# Editing an antibody against a DUF3717 protein

A lone aspartate, the only acidic residue of the site, sits on a loop beside a surface made mostly of helices. It belongs to our target, a DUF3717 domain-containing protein from Chromobacteriaceae, and the binder is an antibody Fv. All structures and binding effects here are computed and would need confirming by experiment.

Target sequence: MERITIQELQRAIGRCIHAEQKEPYRLPADASKMANVFGQMIYYQVDSWPVDDMKASEVEAFLRWKH

Starting antibody: VH: EVQLVESGGGLVRPGRSLRLSCTVSGFTPGIDEISWVRQAPGKGLEWISFIRNGKDGSTKEYAASVKGRFTISRDDSKNIAYLQMNSLKTEDTAVYYCTRKVYGLSYYFSPGGMDVWGQGTTVTVSS VL: DIQMTQSPSSLSASVGDRVTITCRTSQDVERFLAWYQQKPGKAPKLLIFDATKLQTGVPSRFSGSGSGTVFTLTISSLQPEDFAAYYCQQLYDTPYTFGQGTRLEIK

Structure prediction before any mutation:
Amino acid sequence: MERITIQELQRAIGRCIHAEQKEPYRLPADASKMANVFGQMIYYQVDSWPVDDMKASEVEAFLRWKH
Amino acid sequence: EVQLVESGGGLVRPGRSLRLSCTVSGFTPGIDEISWVRQAPGKGLEWISFIRNGKDGSTKEYAASVKGRFTISRDDSKNIAYLQMNSLKTEDTAVYYCTRKVYGLSYYFSPGGMDVWGQGTTVTVSS
Amino acid sequence: DIQMTQSPSSLSASVGDRVTITCRTSQDVERFLAWYQQKPGKAPKLLIFDATKLQTGVPSRFSGSGSGTVFTLTISSLQPEDFAAYYCQQLYDTPYTFGQGTRLEIK
Repeated sequence: MERITIQELQRAIGRCIHAEQKEPYRLPADASKMANVFGQMIYYQVDSWPVDDMKASEVEAFLRWKH
Repeated sequence: EVQLVESGGGLVRPGRSLRLSCTVSGFTPGIDEISWVRQAPGKGLEWISFIRNGKDGSTKEYAASVKGRFTISRDDSKNIAYLQMNSLKTEDTAVYYCTRKVYGLSYYFSPGGMDVWGQGTTVTVSS
Repeated sequence: DIQMTQSPSSLSASVGDRVTITCRTSQDVERFLAWYQQKPGKAPKLLIFDATKLQTGVPSRFSGSGSGTVFTLTISSLQPEDFAAYYCQQLYDTPYTFGQGTRLEIK
């Protein structure tokens, strides 16, 4: 995996929130890490992001929720 | 407020070509995904293609029924998406809708649905 | 392709009735399912997204439930303006297939 798409990332965030969110105004830890990447993609107007430009904790969070 | 308006429909003979336009008005923060969905007379909805906006290039996907014959594109300077339809068949007779889905922070990271639709433009392919 | 089957294909009901439309998918689509209403001569209108979430401006008598392979749309108290066709759509994998539709007729 060299790049992740905005669709894949949005789905992973959604899975994490659905499975782990306990309070409506607080993101689970993994969702928060993935949301940082999502926000960068929106800011730079790109629909994919290189895995090499992600922090290790962000990659691990994505891999836990990509399926 | 976001609005989509299709144009370019008409009557054509089999084997000919037609280009549909989808004009987007209004502001949409984020990355949008413009889809074409068609509906043959008396039939259900069929998703046929999308194009997603991105500065690194535009991701495109097609349904098997149109792949190789239809080409989706967009011109973001004009806020228009196009569907070039080549080698038209009678089976392509339908109302063609453009619709959209947005990837943005204001949607709570929801995968969402197709929330804005145009009114449709009619394509009739007959001899 | 992911196959989408709605049941029933058509249904007649009276104003005030509770109606339920079912959508079954050939593969697990998680929560990536939407419901649309389409009135004759009009474009589809999004009712429900992410299987259960109500779109802004849609009356609260509409609700969605389910996940995975079986989903339902419920109208808790049918109104005359609810006469329409209803479609489910999966947004899990391309092609983003729709169900064949359910035509709801008011008695």

Numbering runs sequentially along each chain and follows no antibody scheme. Antibody residues are marked heavy-chain or light-chain, and unmarked residues are the target's. Each mutant is compared with the reference, the best design so far.

## Heavy-chain R52P

What happens when proline replaces an arginine in CDR-H2?

Prediction: The mutant ranks far lower than the starting design. Heavy-chain R52 lies against I6 and forms a salt bridge with D47, whereas proline only touches D47. With no charge or hydrogen-bond donor, proline is probably a poor partner for that carboxylate.

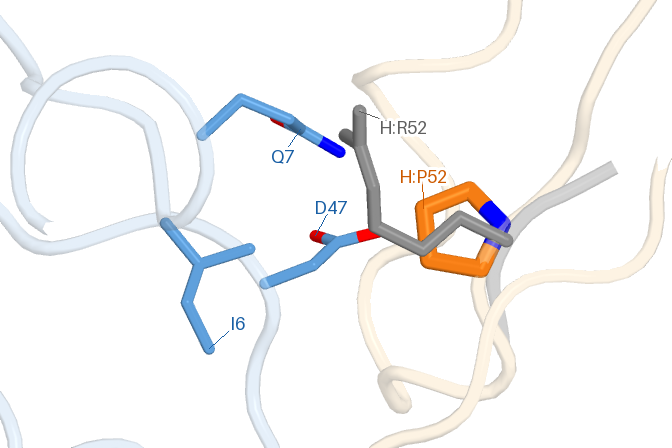
Heavy-chain R52P, with the old side chain in gray, the new one in orange, and target I6, Q7 and D47 in blue. Dashes in these pictures mark polar contacts in a single prediction; the text follows the consensus of the predictions, so the two can differ.

## Heavy-chain N53I

How does isoleucine fare in place of the asparagine next door?

Prediction: It ranks higher and becomes the reference. The asparagine only grazes D47, and isoleucine makes no lasting target contact. Nearby, however, heavy-chain D56 gains hydrogen bonds to S48 and the D47 backbone, which suggests an indirect benefit through the shape of CDR-H2. Heavy-chain S110 meanwhile loses its backbone hydrogen bond to Q10.

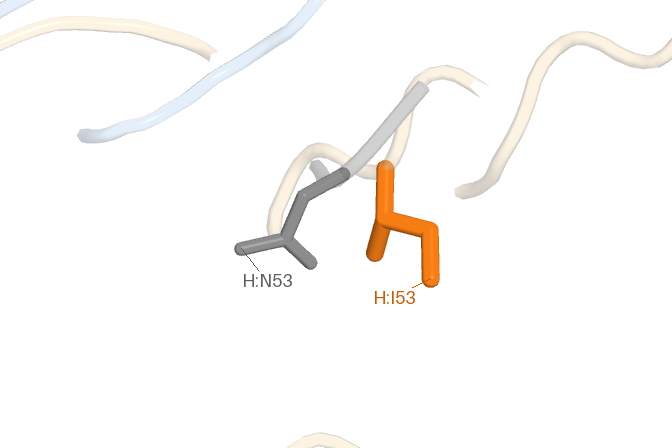
Heavy-chain N53I, with no target residue near enough to draw.

## Heavy-chain R52S+G57D+V102Q

What if serine and aspartate enter CDR-H2 while glutamine enters CDR-H3?

Prediction: The combination scores far below the reference. Serine hydrogen-bonds to D47 but gives up the salt bridge, and heavy-chain D56 loses its hold on R3, V46 and the D47 backbone. The other edited positions make no steady target contact before or after. This mutant alone cannot tell us which edit is responsible.

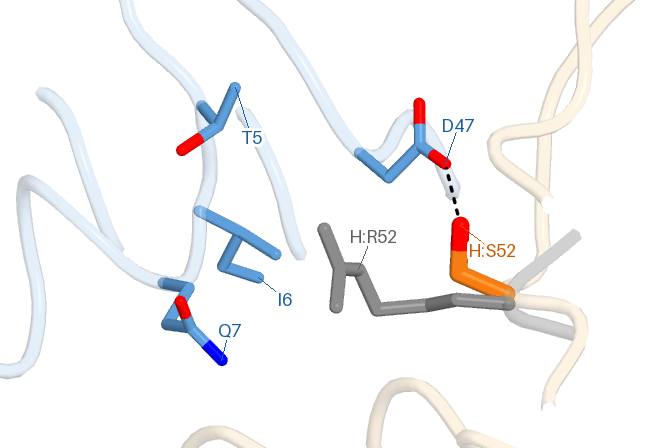
Heavy-chain R52S beside target T5, I6, Q7 and D47.

## Heavy-chain G104A

What does adding a methyl group to this CDR-H3 glycine do?

Prediction: The ranking hardly moves, so the glycine stays. Glycine brushes F38, and alanine brushes both F38 and I42, apparently too lightly to profit from these nonpolar side chains.

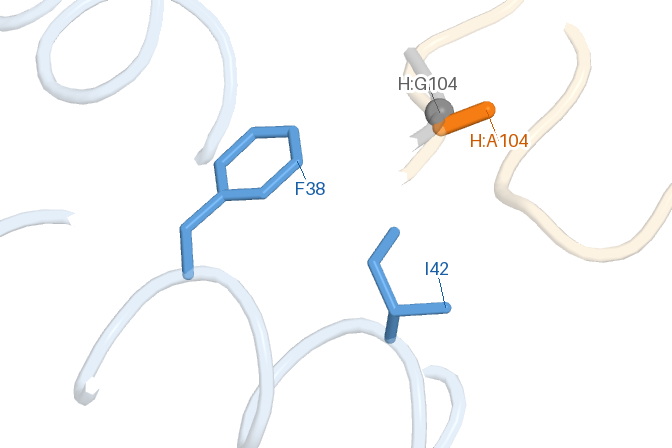
Heavy-chain G104A near target F38 and I42.

## Heavy-chain R52S

How does the CDR-H2 serine behave on its own?

Prediction: This mutant is predicted to bind far more weakly. Serine hydrogen-bonds to Q7 and D47, but the salt bridge disappears. Heavy-chain I31 also leaves I6, and heavy-chain D56 loses its bonds to the backbone of D47 and S48. In this reference, the new polar contacts seem unable to cover those losses.

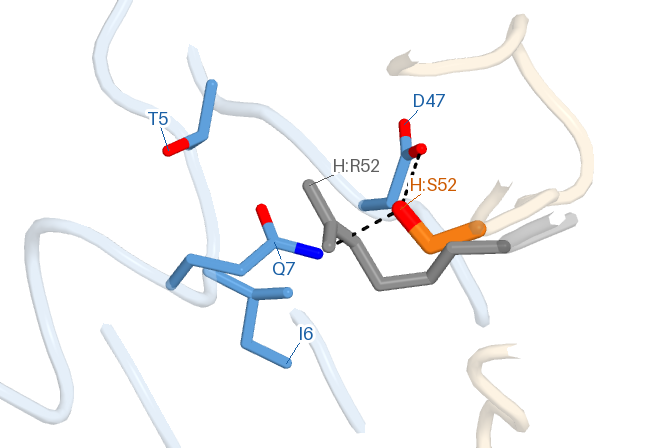
Heavy-chain R52S with target T5, I6, Q7 and D47.

## Heavy-chain Y103T

What follows when a CDR-H3 tyrosine becomes threonine?

Prediction: The edit is predicted to destabilize the complex greatly. Tyrosine lies across I6, Q7 and Q10 and hydrogen-bonds to Q7. Threonine touches I6 and F38 but leaves both glutamines, probably because it cannot span the helix surface as the ring does.

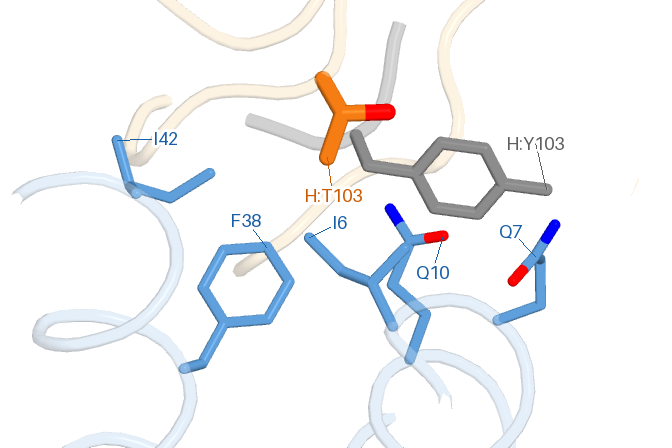
Heavy-chain Y103T among target I6, Q7, Q10, F38 and I42.

## Heavy-chain D56L+Y107F+S110D

Suppose CDR-H2 trades an acid for leucine, while CDR-H3 loses a tyrosine hydroxyl and gains an acid. Where does the mutant rank?

Prediction: It ranks lower. Leucine still rests on V46 but cannot reproduce the aspartate's salt bridge to R3 or its hydrogen bonds to D47 and S48. Phenylalanine contacts P24 and Y25, without the tyrosine's bond to the Y25 backbone. Heavy-chain D110 adds a backbone hydrogen bond to Q10. The lost polar contacts plausibly outweigh that gain, though no edit is isolated.

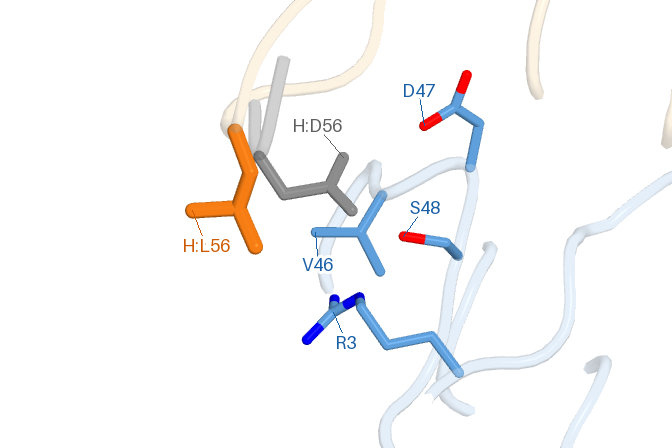
Heavy-chain D56L beside target R3, V46, D47 and S48.

## Light-chain E30V

What comes of exchanging a CDR-L1 glutamate for valine?

Prediction: The mutant is a better predicted binder, and the edit joins heavy-chain N53I in the reference. Glutamate forms a salt bridge with R15, whereas valine nestles against both R15 and H18. Arginine's carbon chain and histidine's ring offer packing surfaces, which may be worth more here than the charge pair. Elsewhere, heavy-chain R52 gains contact with I6 and Q7, while heavy-chain Y103 reaches F38 and loses its hydrogen bond to Q7.

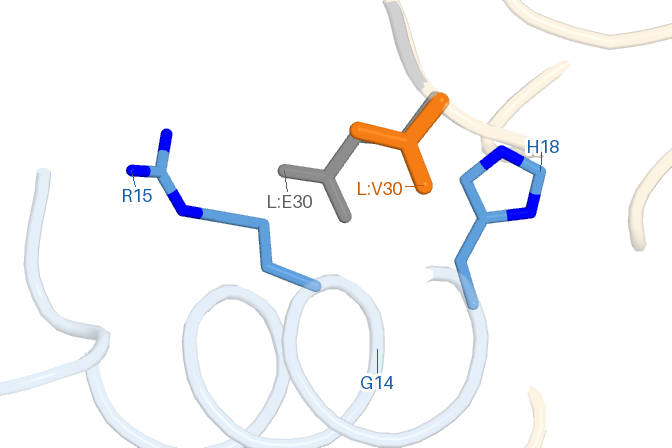
Light-chain E30V near target G14, R15 and H18, with the old binder laid onto the new pose.

## Heavy-chain I31L

Does moving a side-chain branch in CDR-H1 matter?

Prediction: The mutant scores level with the reference and is not kept. Isoleucine contacts Q45 and V46, while leucine contacts I6 and Q45. This looks like an even exchange of nonpolar neighbours.

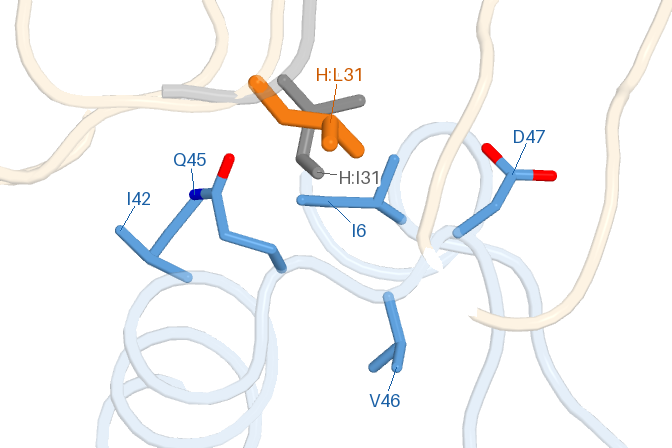
Heavy-chain I31L among target I6, I42, Q45, V46 and D47.

## Heavy-chain Y103R

How does arginine compare with tyrosine at this CDR-H3 position?

Prediction: It makes a far poorer predicted binder. Arginine still lies against I6, Q10 and F38 and hydrogen-bonds to Q7 and Q10, so its own contacts do not explain the drop. Elsewhere, heavy-chain R52 loses its bond to Q7 and heavy-chain D56 its salt bridge to R3. Together with the threonine result, this suggests a preference for a broad, uncharged ring.

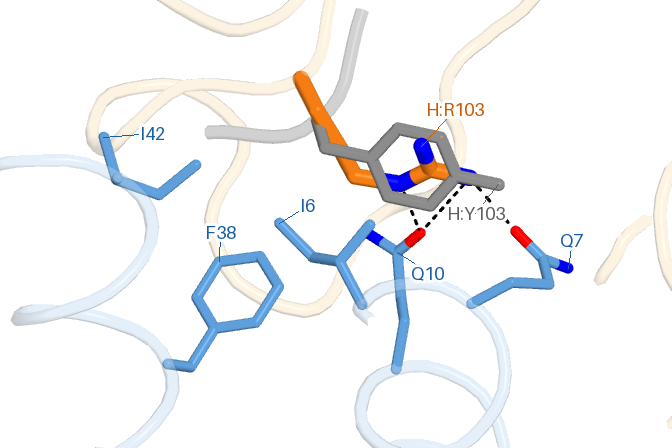
Heavy-chain Y103R with target I6, Q7, Q10, F38 and I42.

## Heavy-chain P111L

What happens when leucine replaces a CDR-H3 proline?

Prediction: Modelled binding is about the same, and the reference stands. Proline only skims Q10. Leucine makes a backbone hydrogen bond to Q10 and touches G14, but heavy-chain F109 loses contact with A35, which may offset the gains.

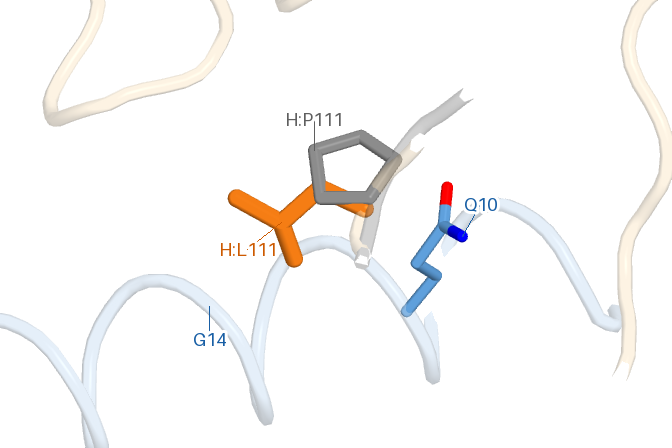
Heavy-chain P111L beside target Q10 and G14.

## Heavy-chain S110T

And if the preceding serine becomes threonine?

Prediction: The two designs rank alike, so serine remains. Either residue just brushes Q10, and the extra methyl group appears to find no partner.

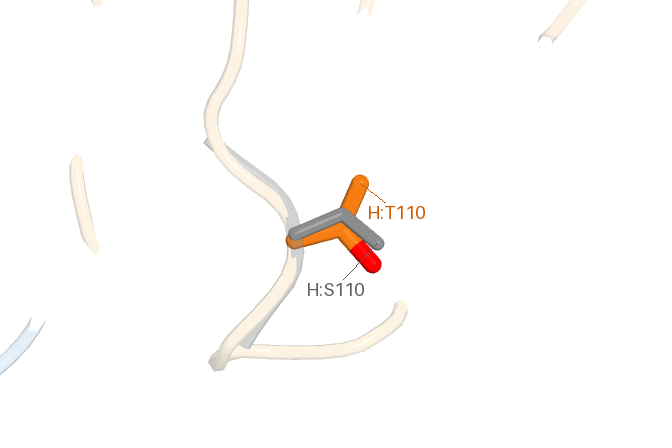
Heavy-chain S110T, with no target residue close enough to show.

## Heavy-chain Y107D

What does an aspartate do in place of this CDR-H3 tyrosine?

Prediction: It leaves the ranking essentially unchanged and is not adopted. Although the tyrosine touches Y25 in an earlier reference, it has no steady target contact in this one, and neither does aspartate. That probably explains why so large a chemical change is tolerated.

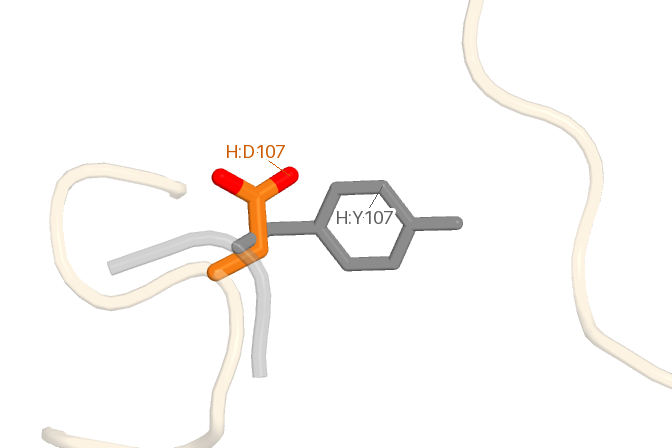
Heavy-chain Y107D, with no target residue within drawing range.

## Heavy-chain G57T + heavy-chain F109Q + light-chain Y96K

What results from placing polar side chains in CDR-H2, CDR-H3 and CDR-L3 at once?

Prediction: The mutant roughly ties with the reference, and none of its edits is kept. Phenylalanine contacts I13, L27, A35 and F38, while glutamine reaches only I17 and L27. Lysine loses the tyrosine's hydrogen bond to Q7, and threonine, like glycine, merely grazes the target. New hydrogen bonds to Q10 from heavy-chain K101 and the heavy-chain Y107 backbone may compensate, as may heavy-chain Y108 settling on A35.

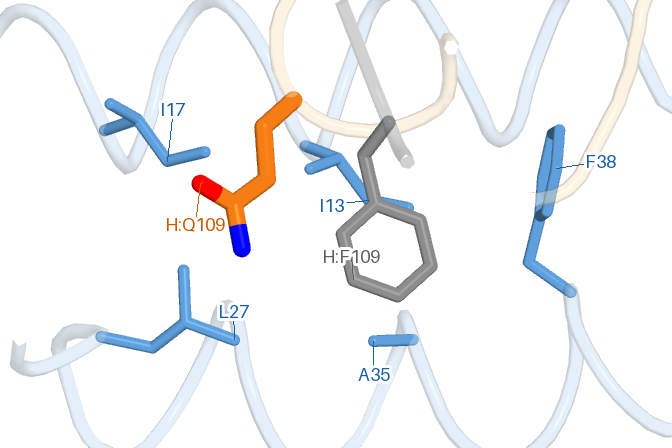
Heavy-chain F109Q among target I13, I17, L27, A35 and F38.

## Heavy-chain R52S+G104Q+P111L

How does serine in CDR-H2 fare alongside glutamine and leucine in CDR-H3?

Prediction: This mutant is predicted to bind more tightly and becomes the reference. Serine gives up the arginine's salt bridge and I6 contact but hydrogen-bonds to Q7 and D47. Glutamine, like glycine, only brushes F38 and I42. Leucine rests against Q10 and bonds to it through the backbone. Heavy-chain E33 and heavy-chain F50 engage Q7, and heavy-chain I31 reaches I42, although heavy-chain D56 lets go of R3 and D47.

Alone, the serine ranks far lower in an earlier reference, the leucine is neutral, and the glutamine is untested. The gain therefore seems to depend on context, and no single edit can take the credit.

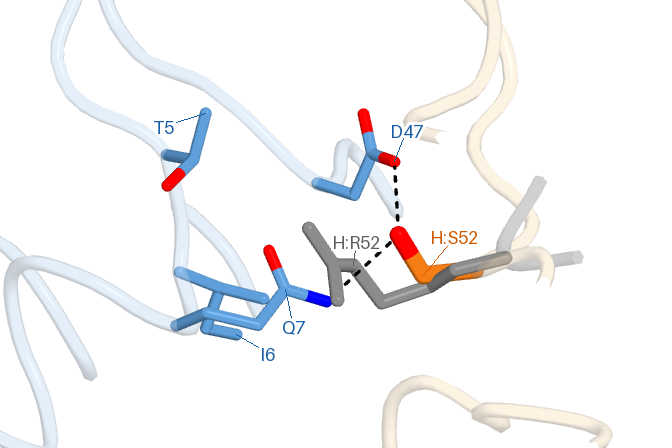
Heavy-chain R52S next to target T5, I6, Q7 and D47.

## What does this target want from a binder?

The best design overall carries heavy-chain R52S+N53I+G104Q+P111L and light-chain E30V. It ranks far higher than the start, and its interface is predicted with confidence.

Final antibody: VH: EVQLVESGGGLVRPGRSLRLSCTVSGFTPGIDEISWVRQAPGKGLEWISFISIGKDGSTKEYAASVKGRFTISRDDSKNIAYLQMNSLKTEDTAVYYCTRKVYQLSYYFSLGGMDVWGQGTTVTVSS VL: DIQMTQSPSSLSASVGDRVTITCRTSQDVVRFLAWYQQKPGKAPKLLIFDATKLQTGVPSRFSGSGSGTVFTLTISSLQPEDFAAYYCQQLYDTPYTFGQGTRLEIK

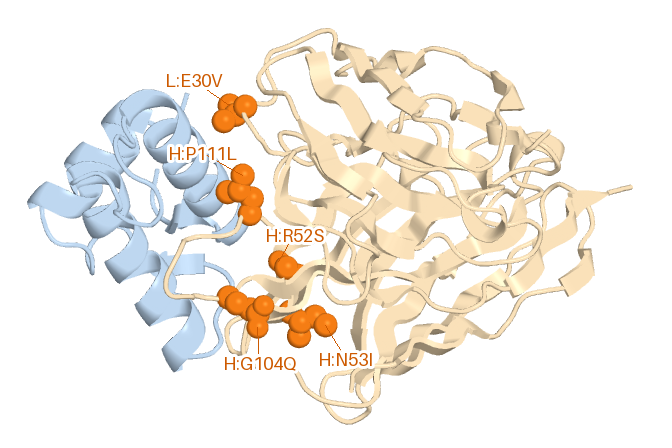
The whole final complex, with the target in pale blue, the binder in pale orange and side chains that differ from the start as orange spheres.

On the helices, the predictions favor tyrosine at heavy-chain 103, spanning I6, Q7, Q10 and F38. Heavy-chain L105 and heavy-chain F109 add nonpolar cover around F38, though the latter is replaceable in one combination. Heavy-chain E33 hydrogen-bonds to Q7, as heavy-chain K101 and the heavy-chain L111 backbone do to Q10. Beside R15 and H18, valine is favored over glutamate at light-chain 30, while light-chain F32, light-chain Y92 and the acidic light-chain D93 gather around R11.

At the loop holding D47, the predictions favor a hydrogen-bond donor at heavy-chain 52: arginine, or serine when accompanied by the other final edits. Isoleucine is favored at heavy-chain 53 despite making no steady contact, and either isoleucine or leucine suits heavy-chain 31 near Q45.

The predictions argue against threonine or arginine at heavy-chain 103, proline or an unaccompanied serine at heavy-chain 52, and the combination that strips polar groups from heavy-chain 56 and 107. They also show little return from small single edits where the antibody only brushes the target.